# Reading a Helical Groove: Binder Design Against a TetR-like Domain

The target is a tetracyclin repressor-like C-terminal domain-containing protein from Cytophagales, and the binder is a three-helix miniprotein of 79 residues.

Target sequence: MRALIKEQPTAGSKLRAVVRFFETYVDSPIIQGGCPILNVAIEADDSNPALREEAAKTLHMIQSSLMHILERGIQMGQLKEGIDTEFYATLIIASLEGGIMMSKVRNSNDDMKKVIRHLEMVISSLER

Starting binder sequence: SEELKKKAKKLIKEMREAAKKNNDPDAEFLFELAFELADDRIDDGDDDDDDGEEVIEEVIKDLKTLLKLFKLYLKAKQQ

A model of the two together, with the target as the first chain:
Amino acid sequence: MRALIKEQPTAGSKLRAVVRFFETYVDSPIIQGGCPILNVAIEADDSNPALREEAAKTLHMIQSSLMHILERGIQMGQLKEGIDTEFYATLIIASLEGGIMMSKVRNSNDDMKKVIRHLEMVISSLER
Amino acid sequence: SEELKKKAKKLIKEMREAAKKNNDPDAEFLFELAFELADDRIDDGDDDDDDGEEVIEEVIKDLKTLLKLFKLYLKAKQQ
């Protein structure tokens, strides 16, 4: 098992564990299809509003979970004060989804590695 | 509450089994990420007694939402 998020001692290490979880995704043959949320968003249209609604709720759930990590890190003095947690949770998700899409299109993990490197720099910039 | 934690862990086990039965690696990925995030939130809830049960109830609701998306996704893939 990769590094478990709950076992990481700091918000920064939890966020890095989330980001690196996606690295194992693009490298692993058992995880090749892409994020179901992104796949649903591409395939959903007005004729399937229930599917779109549940995908939006699931996206909100993931965003809220990342915001929780960020908020706890601020509360515990591990991250800088004044961080806009929704802003960064959104950017992390969007960046990782973009990395998944590029990896599938190119059949290569090179783009995802760049996304991961950038996100780790962002995480470092948030740490106190 | 220990009862809420048991409910959440039981739901996680059922969702993991459901994903394996359908042999859908995309669903397995999303479930595994969601499970790790859920476990982290449950552990944080134990550290904060005032909000702990509300956090765990939110986790259970989120997991049910994910399961509902999975079921709808599978229906949409059928032809």

The target site is a mostly helical surface with a greasy middle. Phe21, Phe22 and Tyr25 form an aromatic patch. Nearby lie the loop from Ile30 to Gly34, then Pro36, Ile37 and Val40. Ala50, Leu51, Met61 and Ile62 extend the nonpolar surface, while charged residues dot it: Lys6, Lys14 and Arg72 are positive, Glu54 negative.

The starting binder meets this site with its second and third helices. On helix 2, Phe29 and Leu33 cover the aromatic patch, and Asp26 hydrogen-bonds around the loop. On helix 3, Leu69 and Leu72 sit near Glu54, which also pairs with Lys68.

Every structure and every outcome below was computed, by scoring modelled interfaces, and none was measured in an experiment. All swaps are in the binder, and each candidate is built from the current lead, the best design up to that point.

## 1. F29Y and L37Y

This candidate carries F29Y and L37Y, and the predicted consequence is that binding worsens by a large margin. The current lead stays. Before the swaps, Phe29 packs against target Phe21, Phe22 and Tyr25, while Leu37 rests on target Ile5 and Ser65. The model settles on no reliable placement for either tyrosine, so the new contacts can't be read. One possible reason is that both swaps bring a polar hydroxyl to spots that had purely nonpolar side chains.

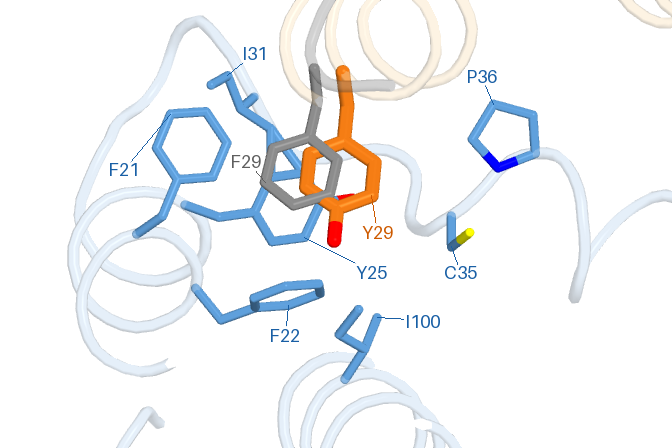
Close-up of F29Y laid onto the earlier design's pose, with the old side chain gray, the new one orange and target residues, including Phe21, Phe22 and Tyr25, blue. These views use one predicted model apiece and draw its polar contacts as dashes; the text goes by what most predictions agree on, which may be fewer bonds.

## 2. D40F and K75E

Here D40F with K75E is predicted to keep binding steady, so the current lead is kept. Asp40, on helix 2, forms a salt bridge with target Lys14 and also touches Ile5 and Lys6. Phe40 gives up that charge pairing but packs on Lys6, Lys14, His68 and Ile69 of the target. Position 75 has no steady target contact before or after. Nearby, binder Asp43 gains a salt bridge to target Lys6, while Arg41 loses its packing on His68. Perhaps the added nonpolar contact roughly pays for the lost charge pair.

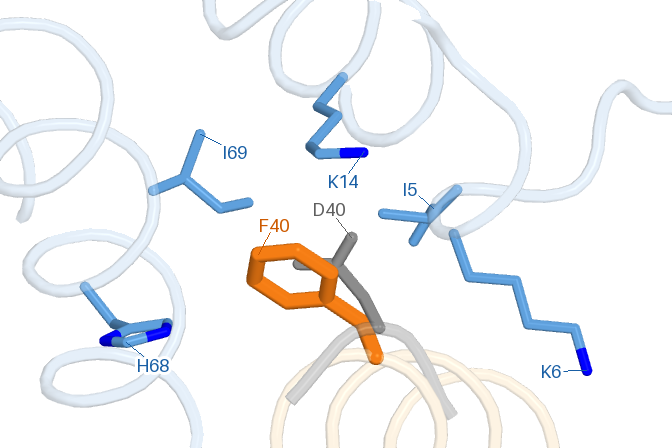
Close-up of D40F beside target Lys6, Lys14, His68 and Ile69.

## 3. E32M and L72E

The variant with E32M and L72E is predicted to bind the target less avidly than the current lead, which therefore stays. Glu32 packs on target Phe21, and Leu72 packs on target Ala50, Leu51 and Glu54. Neither new side chain has a trustworthy modelled position. At position 72, a plausible cost is putting a charge where a greasy side chain had covered Ala50 and Leu51. The two swaps can't be separated here.

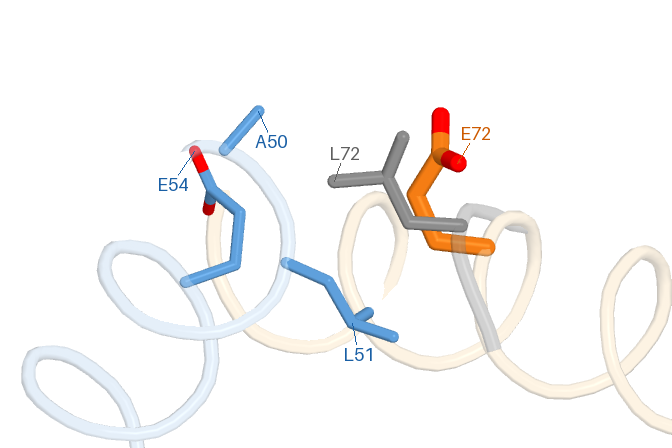
Close-up of L72E near target Ala50, Leu51 and Glu54.

## 4. F29R and L37V

With F29R and L37V, this binder is expected to grip the target worse, and the current lead is unchanged. Phe29 had been covering target Phe21, Phe22 and Tyr25, and Leu37 had been touching Ile5 and Ser65. The modelled poses of Arg29 and Val37 are too uncertain to interpret. Arginine is charged and would suit a nonpolar, aromatic patch poorly, while valine is simply smaller than leucine. Either could contribute.

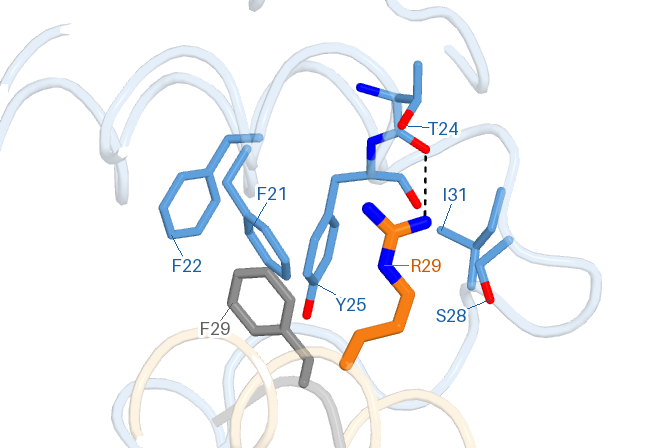
Close-up of F29R near target Phe21, Phe22 and Tyr25.

## 5. K68P and A76G

K68P plus A76G, and predicted binding to the target: the direction is downward, and the current lead holds its place. Lys68, on helix 3, forms a salt bridge with target Glu54, and Pro68 makes no steady target contact. Ala76 had only grazed Asn48 and Leu51, and Gly76 reaches neither. Neighboring Leu69 and Leu72 also lose some packing, on Ala55 and Glu54 respectively. The likely reasons are the lost charge pair and proline's poor fit within a helix.

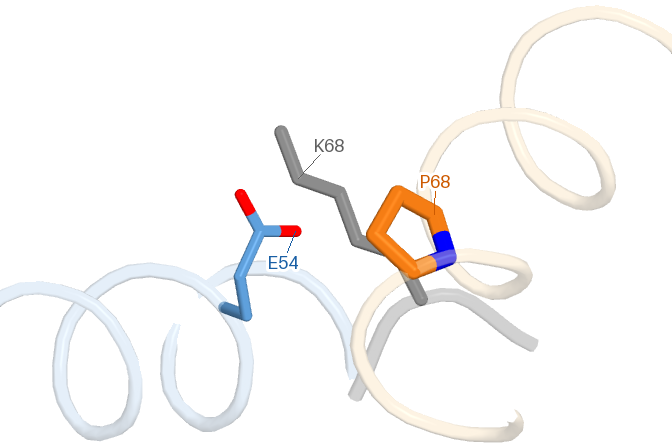
Close-up of K68P beside target Glu54.

## 6. E32V and L72R

The swaps are E32V and L72R, and the computed consequence is that binding worsens. The current lead remains. Glu32 starts out against target Phe21, and Leu72 against Ala50, Leu51 and Glu54. The model gives no dependable position for Val32 or Arg72. Arginine's charge is opposite to that of Glu54, yet any attraction there does not rescue the candidate. A charged group replacing nonpolar cover over Ala50 and Leu51 may be the problem.

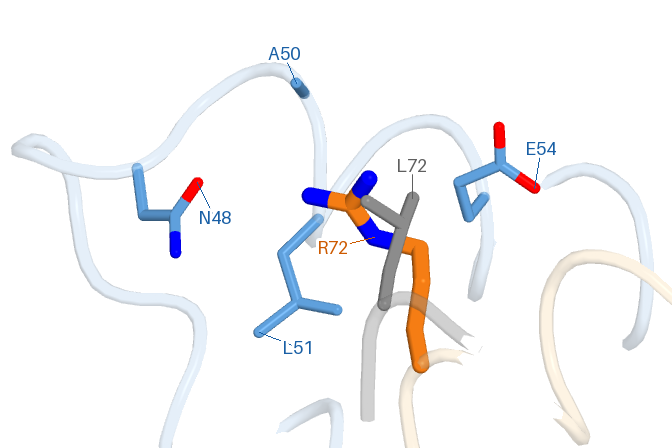
Close-up of L72R near target Ala50, Leu51 and Glu54.

## 7. L37Y and L69K

Here L37Y together with L69K is predicted to lower binding by a large margin, so the current lead stands. Leu37 packs on target Ile5 and Ser65. Leu69, on helix 3, packs on target Glu54, Ala55 and Thr58. The poses of both replacements are unresolved, so their contacts explain little. Lysine could in principle approach Glu54, but it also puts a charge where a nonpolar side chain had been, which is a possible cost.

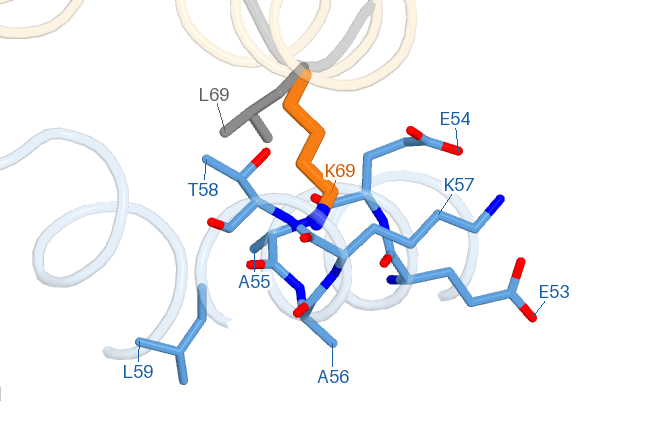
Close-up of L69K laid onto the earlier design's pose, near target Glu54, Ala55 and Thr58.

## 8. P25V and D62Y

The variant with P25V and D62Y is likely to bind the target less avidly than the current lead, according to the model, and is set aside. Pro25, near the start of helix 2, packs on target Ile30, while Val25 only grazes it. Tyr62 gains packing on His60 and a hydrogen bond to it, and keeps the contact with Met61 that Asp62 had. Elsewhere, Asp26 loses packing on Gly33, Phe29 on Phe22, and Arg41 on Ser65. Those losses may outweigh what Tyr62 gains.

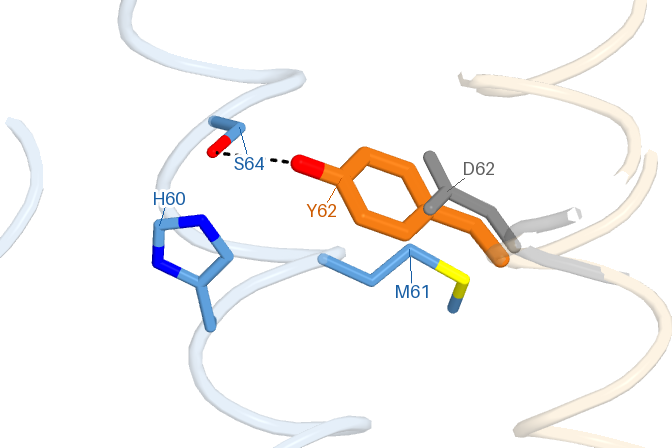
Close-up of D62Y beside target His60 and Met61.

## 9. F29S and L72F

With F29S and L72F, this binder is predicted to grip the target worse, and the current lead carries on. Phe29 packs on target Phe21, Phe22 and Tyr25, whereas Ser29 lightly touches only Phe21 and Ile30. Phe72 packs on Val40 and Leu51 but gives up Ala50 and Glu54. Serine is small and polar, so the loss of aromatic cover probably matters, though the swap at 72 may add to it.

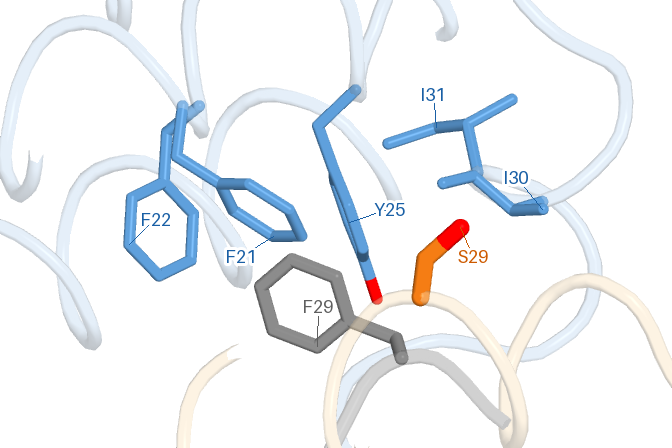
Close-up of F29S near target Phe21, Phe22 and Tyr25.

## 10. E17A and L69F

E17A plus L69F, and modelled binding to the target: the direction is upward, and this candidate becomes the current lead. Position 17, on helix 1, has no steady target contact with either residue. Leu69 had packed on target Glu54, Ala55 and Thr58. Phe69 keeps all three and adds Pro36, Ile37, Val40 and Leu51. Binder Leu66 also gains packing on Met61. The larger nonpolar ring likely helps by covering more greasy surface, although E17A was not tested apart from it.

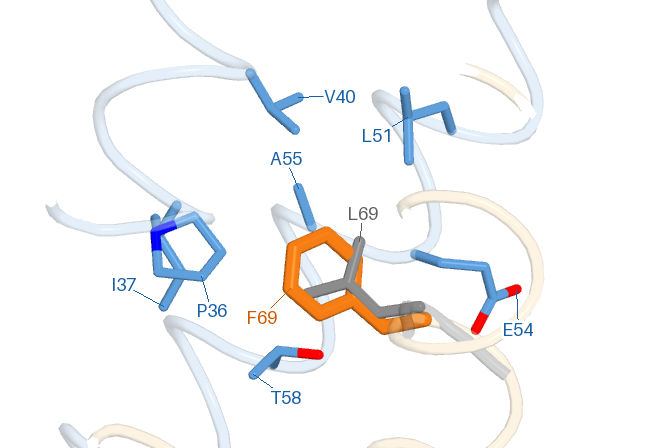
Close-up of L69F among target Pro36, Ile37, Val40, Leu51 and Glu54.

## 11. A27L and F29W

This candidate pairs A27L with F29W, and the predicted consequence is that binding improves. It takes over as the current lead. Ala27 had only brushed target Pro36, and Leu27 packs on it properly. Trp29 keeps Phe21, Phe22 and Tyr25 and adds Ile30, Cys35 and Ile100. Binder Asp48 also gains a salt bridge with target Arg72. Both swaps add nonpolar bulk against a nonpolar surface, which may explain the gain, but their shares are unknown.

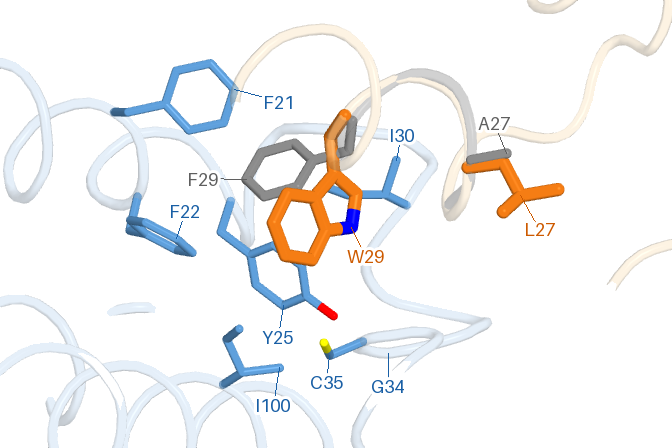
Close-up of F29W and A27L, with target Phe21, Phe22, Tyr25 and Ile30 among the residues drawn.

## 12. W29F and E36M

Here W29F, which restores the original phenylalanine, joins E36M, and the pair is predicted to raise binding. This is the new current lead. Phe29 keeps target Phe21, Phe22 and Tyr25 but drops Trp29's contacts with Ile30, Cys35 and Ile100. Glu36 had a salt bridge with target Arg2 and packed on Leu4 and Ile5. Met36 packs on Arg2, Ile5 and Phe21 instead. Asp26 also gains a hydrogen bond to Tyr25. Methionine's nonpolar contact with Phe21 is a plausible benefit, but neither swap can claim the result alone.

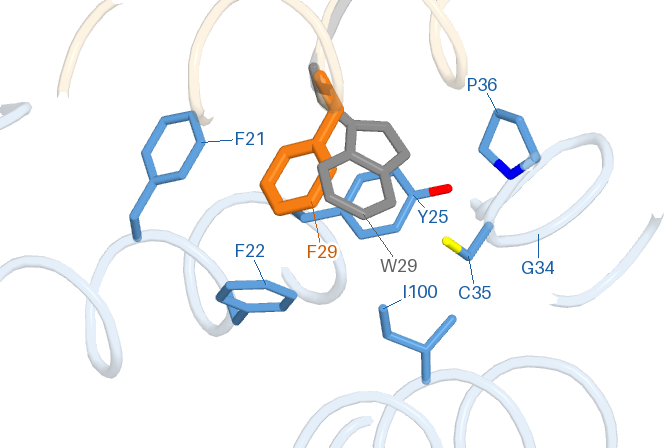
Close-up of W29F near target Phe21, Phe22 and Tyr25.

## 13. D62Y and K68A

The variant with D62Y and K68A is predicted to bind the target less avidly than the current lead, which is retained. Tyr62 packs on target Met61, just as Asp62 did. Ala68 still touches Glu54 but can't form the salt bridge that Lys68 made. Asp39 gains a salt bridge with Lys6, while Asp44 loses packing on His68. The missing charge pair at Glu54 is the clearest candidate for the cause.

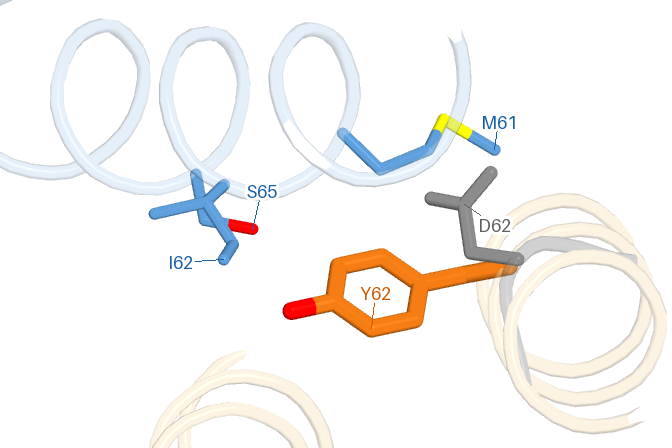
Close-up of D62Y near target Met61, Ile62 and Ser65.

## 14. F29M and R41F

With F29M and R41F, this binder is expected to grip the target far worse, so the current lead stays. Met29 keeps target Phe21, Phe22 and Tyr25 and even adds Cys35 and Ile100. Phe41 holds on to His68 but loses Ser65. Asp26 loses its hydrogen bond to Tyr25 and its packing on Gly34, and Asp44 loses packing on His68. The weakened polar contacts may contribute, but the contacts don't fully explain so large a drop.

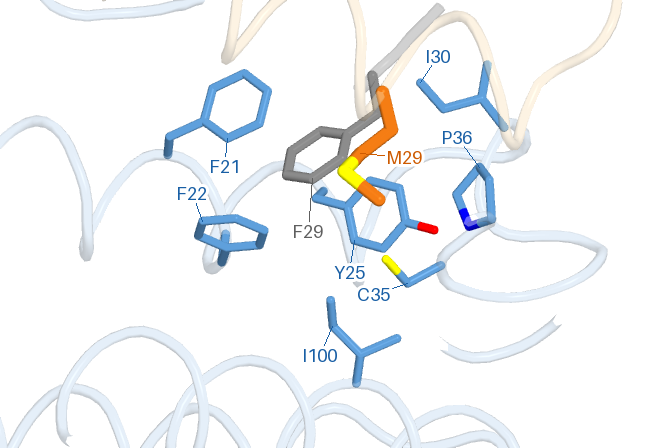
Close-up of F29M near target Phe21, Phe22, Tyr25 and Cys35.

## 15. D40F and A76H

D40F plus A76H, and predicted binding to the target: the direction is upward, and this candidate becomes the current lead. Asp40 gives up its salt bridge with target Lys14, while Phe40 packs on Lys14 and Ile69. Ala76 had barely reached Asn48 and Leu51, and His76 packs on Leu51. Around them, Met36 gains Ala17 and Val18, and Leu37 gains Ile62. Broader nonpolar contact is a reasonable explanation. D40F looked neutral alongside K75E, so its own share remains open.

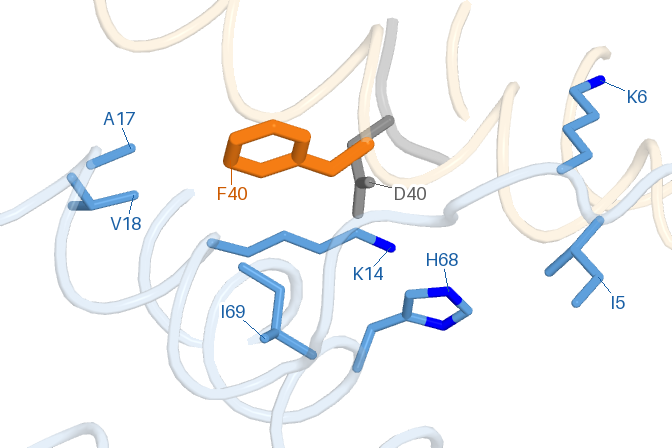
Close-up of D40F, with target Lys14, Ala17, Val18 and Ile69 among the residues drawn.

## 16. E32P and F40L

The swaps are E32P and F40L, and the modelled consequence is that binding worsens by a large margin. The current lead is kept. Leu40 packs on the same target residues as Phe40, Lys14 and Ile69. Pro32 only skims Phe21, where Glu32 had packed. Asp26 loses hydrogen bonds to Tyr25 and to the backbone of Gln32 and Gly33. Proline disrupts helices, so a disturbed helix 2 is a likely reason, although F40L came along with it.

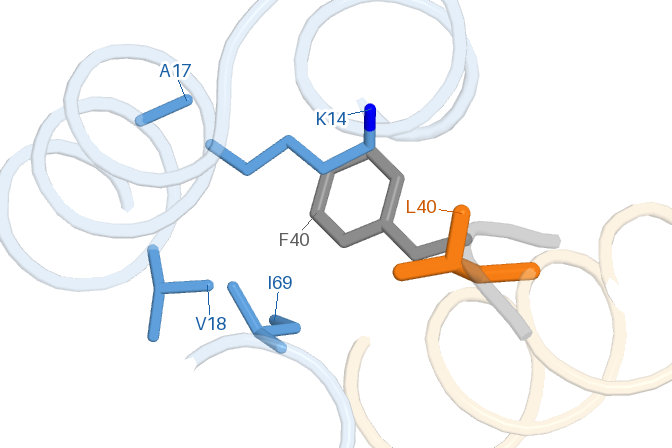
Close-up of F40L near target Lys14, Ala17, Val18 and Ile69.

## 17. F29H and A34L

Here F29H with A34L is predicted to lower binding, and the current lead stays in place. His29 still packs on target Phe21, Phe22 and Tyr25, adds Ile31, and hydrogen-bonds to the backbone of Phe21. Leu34 packs on Met61 and Ile62, where Ala34 had barely reached Met61. Phe69, however, loses Ile37. On contacts alone this looks like a gain, so they don't explain the result. Histidine's greater polarity in an aromatic patch is one possible cost.

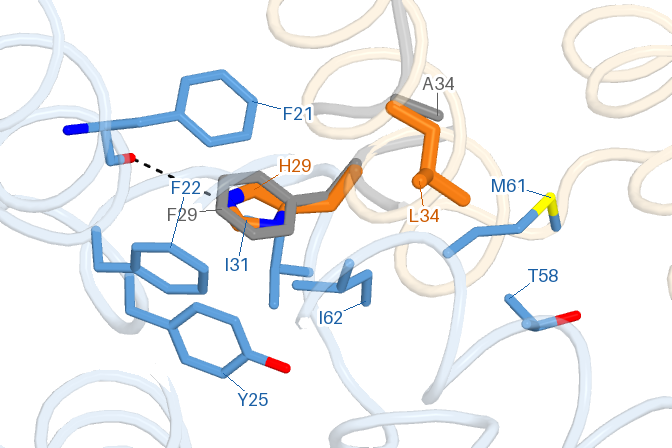
Close-up of F29H and A34L, with target Phe21, Phe22, Tyr25, Met61 and Ile62 among the residues drawn.

## 18. F29Y and Y73H

The variant with F29Y and Y73H is likely, by prediction, to bind the target far less avidly than the current lead, which remains. Tyr29 keeps target Phe21, Phe22 and Tyr25, adds Ile31 and hydrogen-bonds to the backbone of Phe21. Tyr73 had packed on Pro36 and Val40 and hydrogen-bonded to Asn39. His73 only grazes Pro36, Val40 and Leu51. Asp26 also loses its hydrogen bond to the backbone of Gln32. The lost contacts at position 73 are a likely part of the drop.

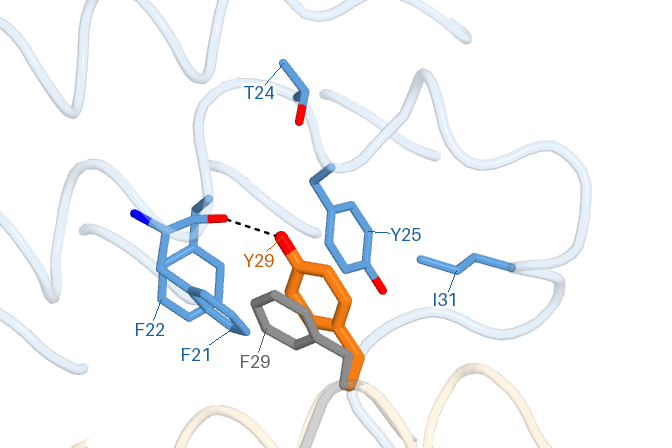
Close-up of F29Y near target Phe21, Phe22, Tyr25 and Ile31.

## 19. L30R and D44I

With L30R and D44I, this binder is predicted to grip the target far worse, and the current lead is unchanged. Leu30 packs on target Pro36 and Ile37. Arg30 keeps Pro36, loses Ile37 and touches Tyr25 and Gly33. Asp44 has a salt bridge with Lys14 and a hydrogen bond to His68, while Ile44 merely brushes His68 and Arg72. Asp26 loses hydrogen bonds to Tyr25 and to the backbone of Gln32 and Gly33. The swaps put charge on a greasy spot and remove it from a polar one, which probably hurts in both places.

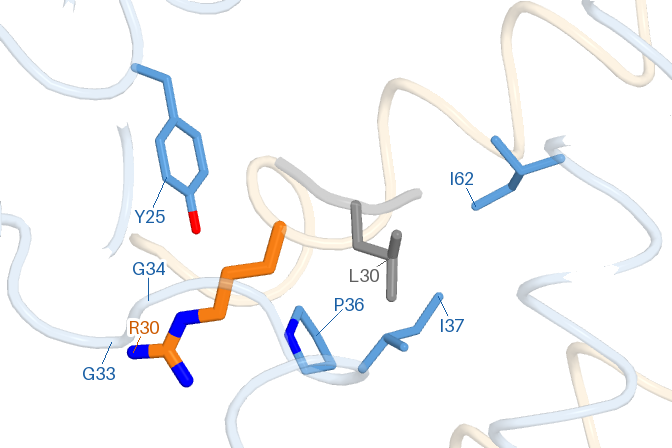
Close-up of L30R near target Tyr25, Gly33, Pro36 and Ile37.

## The final design

The best design is the candidate that brought in D40F and A76H. It also carries E17A, A27L, E36M and L69F, with Phe29 as in the start. Its predicted binding is far better than that of the starting design.

Final binder sequence: SEELKKKAKKLIKEMRAAAKKNNDPDLEFLFELAFMLADFRIDDGDDDDDDGEEVIEEVIKDLKTLLKFFKLYLKHKQQ

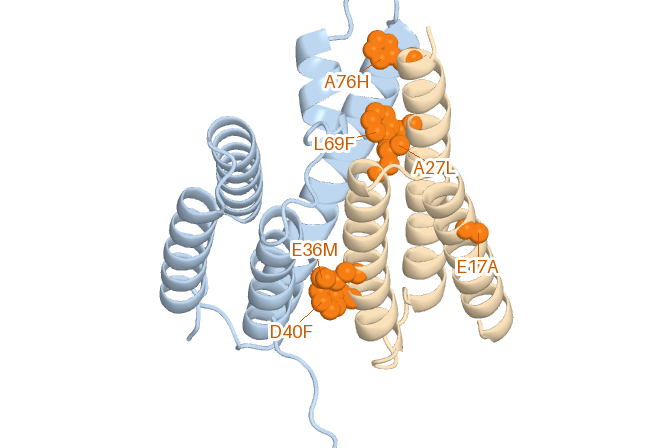
The whole final complex, with the target pale blue, the binder pale orange and the side chains that differ from the start shown as orange spheres.

## What this target wants from a binder

The predictions favor a broad nonpolar face with a few well-placed charges around it. Most swaps came in pairs, so these lessons are leanings, not proofs.

Against target Phe21, Phe22 and Tyr25, binder position 29 favors phenylalanine. Tryptophan appeared in one improved candidate, but tyrosine, arginine, serine and histidine all appeared in weaker ones. So did methionine, which shows that keeping the contacts isn't always enough.

On helix 3, phenylalanine at 69 is favored, since it spans Pro36 to Ala55 of the target. Leucine at 72 is the safest choice, with glutamate, arginine and phenylalanine all found in weaker candidates. Nonpolar side chains also look suitable at 27, 30, 36 and 37. Phenylalanine at 40 is acceptable and possibly helpful.

Charge belongs where the target can answer it. Lys68 pairs with target Glu54, and Asp44 with Lys14 and His68. Asp26 was never swapped, but its hydrogen bonds around Tyr25 and the Gln32 to Gly34 loop thin out in several of the weakest candidates, so they seem worth protecting. Tyr73, with its packing and its hydrogen bond to Asn39, also looks worth keeping.

The predictions advise against charges at 30, 69 and 72, polar groups at 29, and proline within the helices at 32 or 68. Tyrosine at 62 appeared only in weaker candidates, so it has nothing to recommend it yet.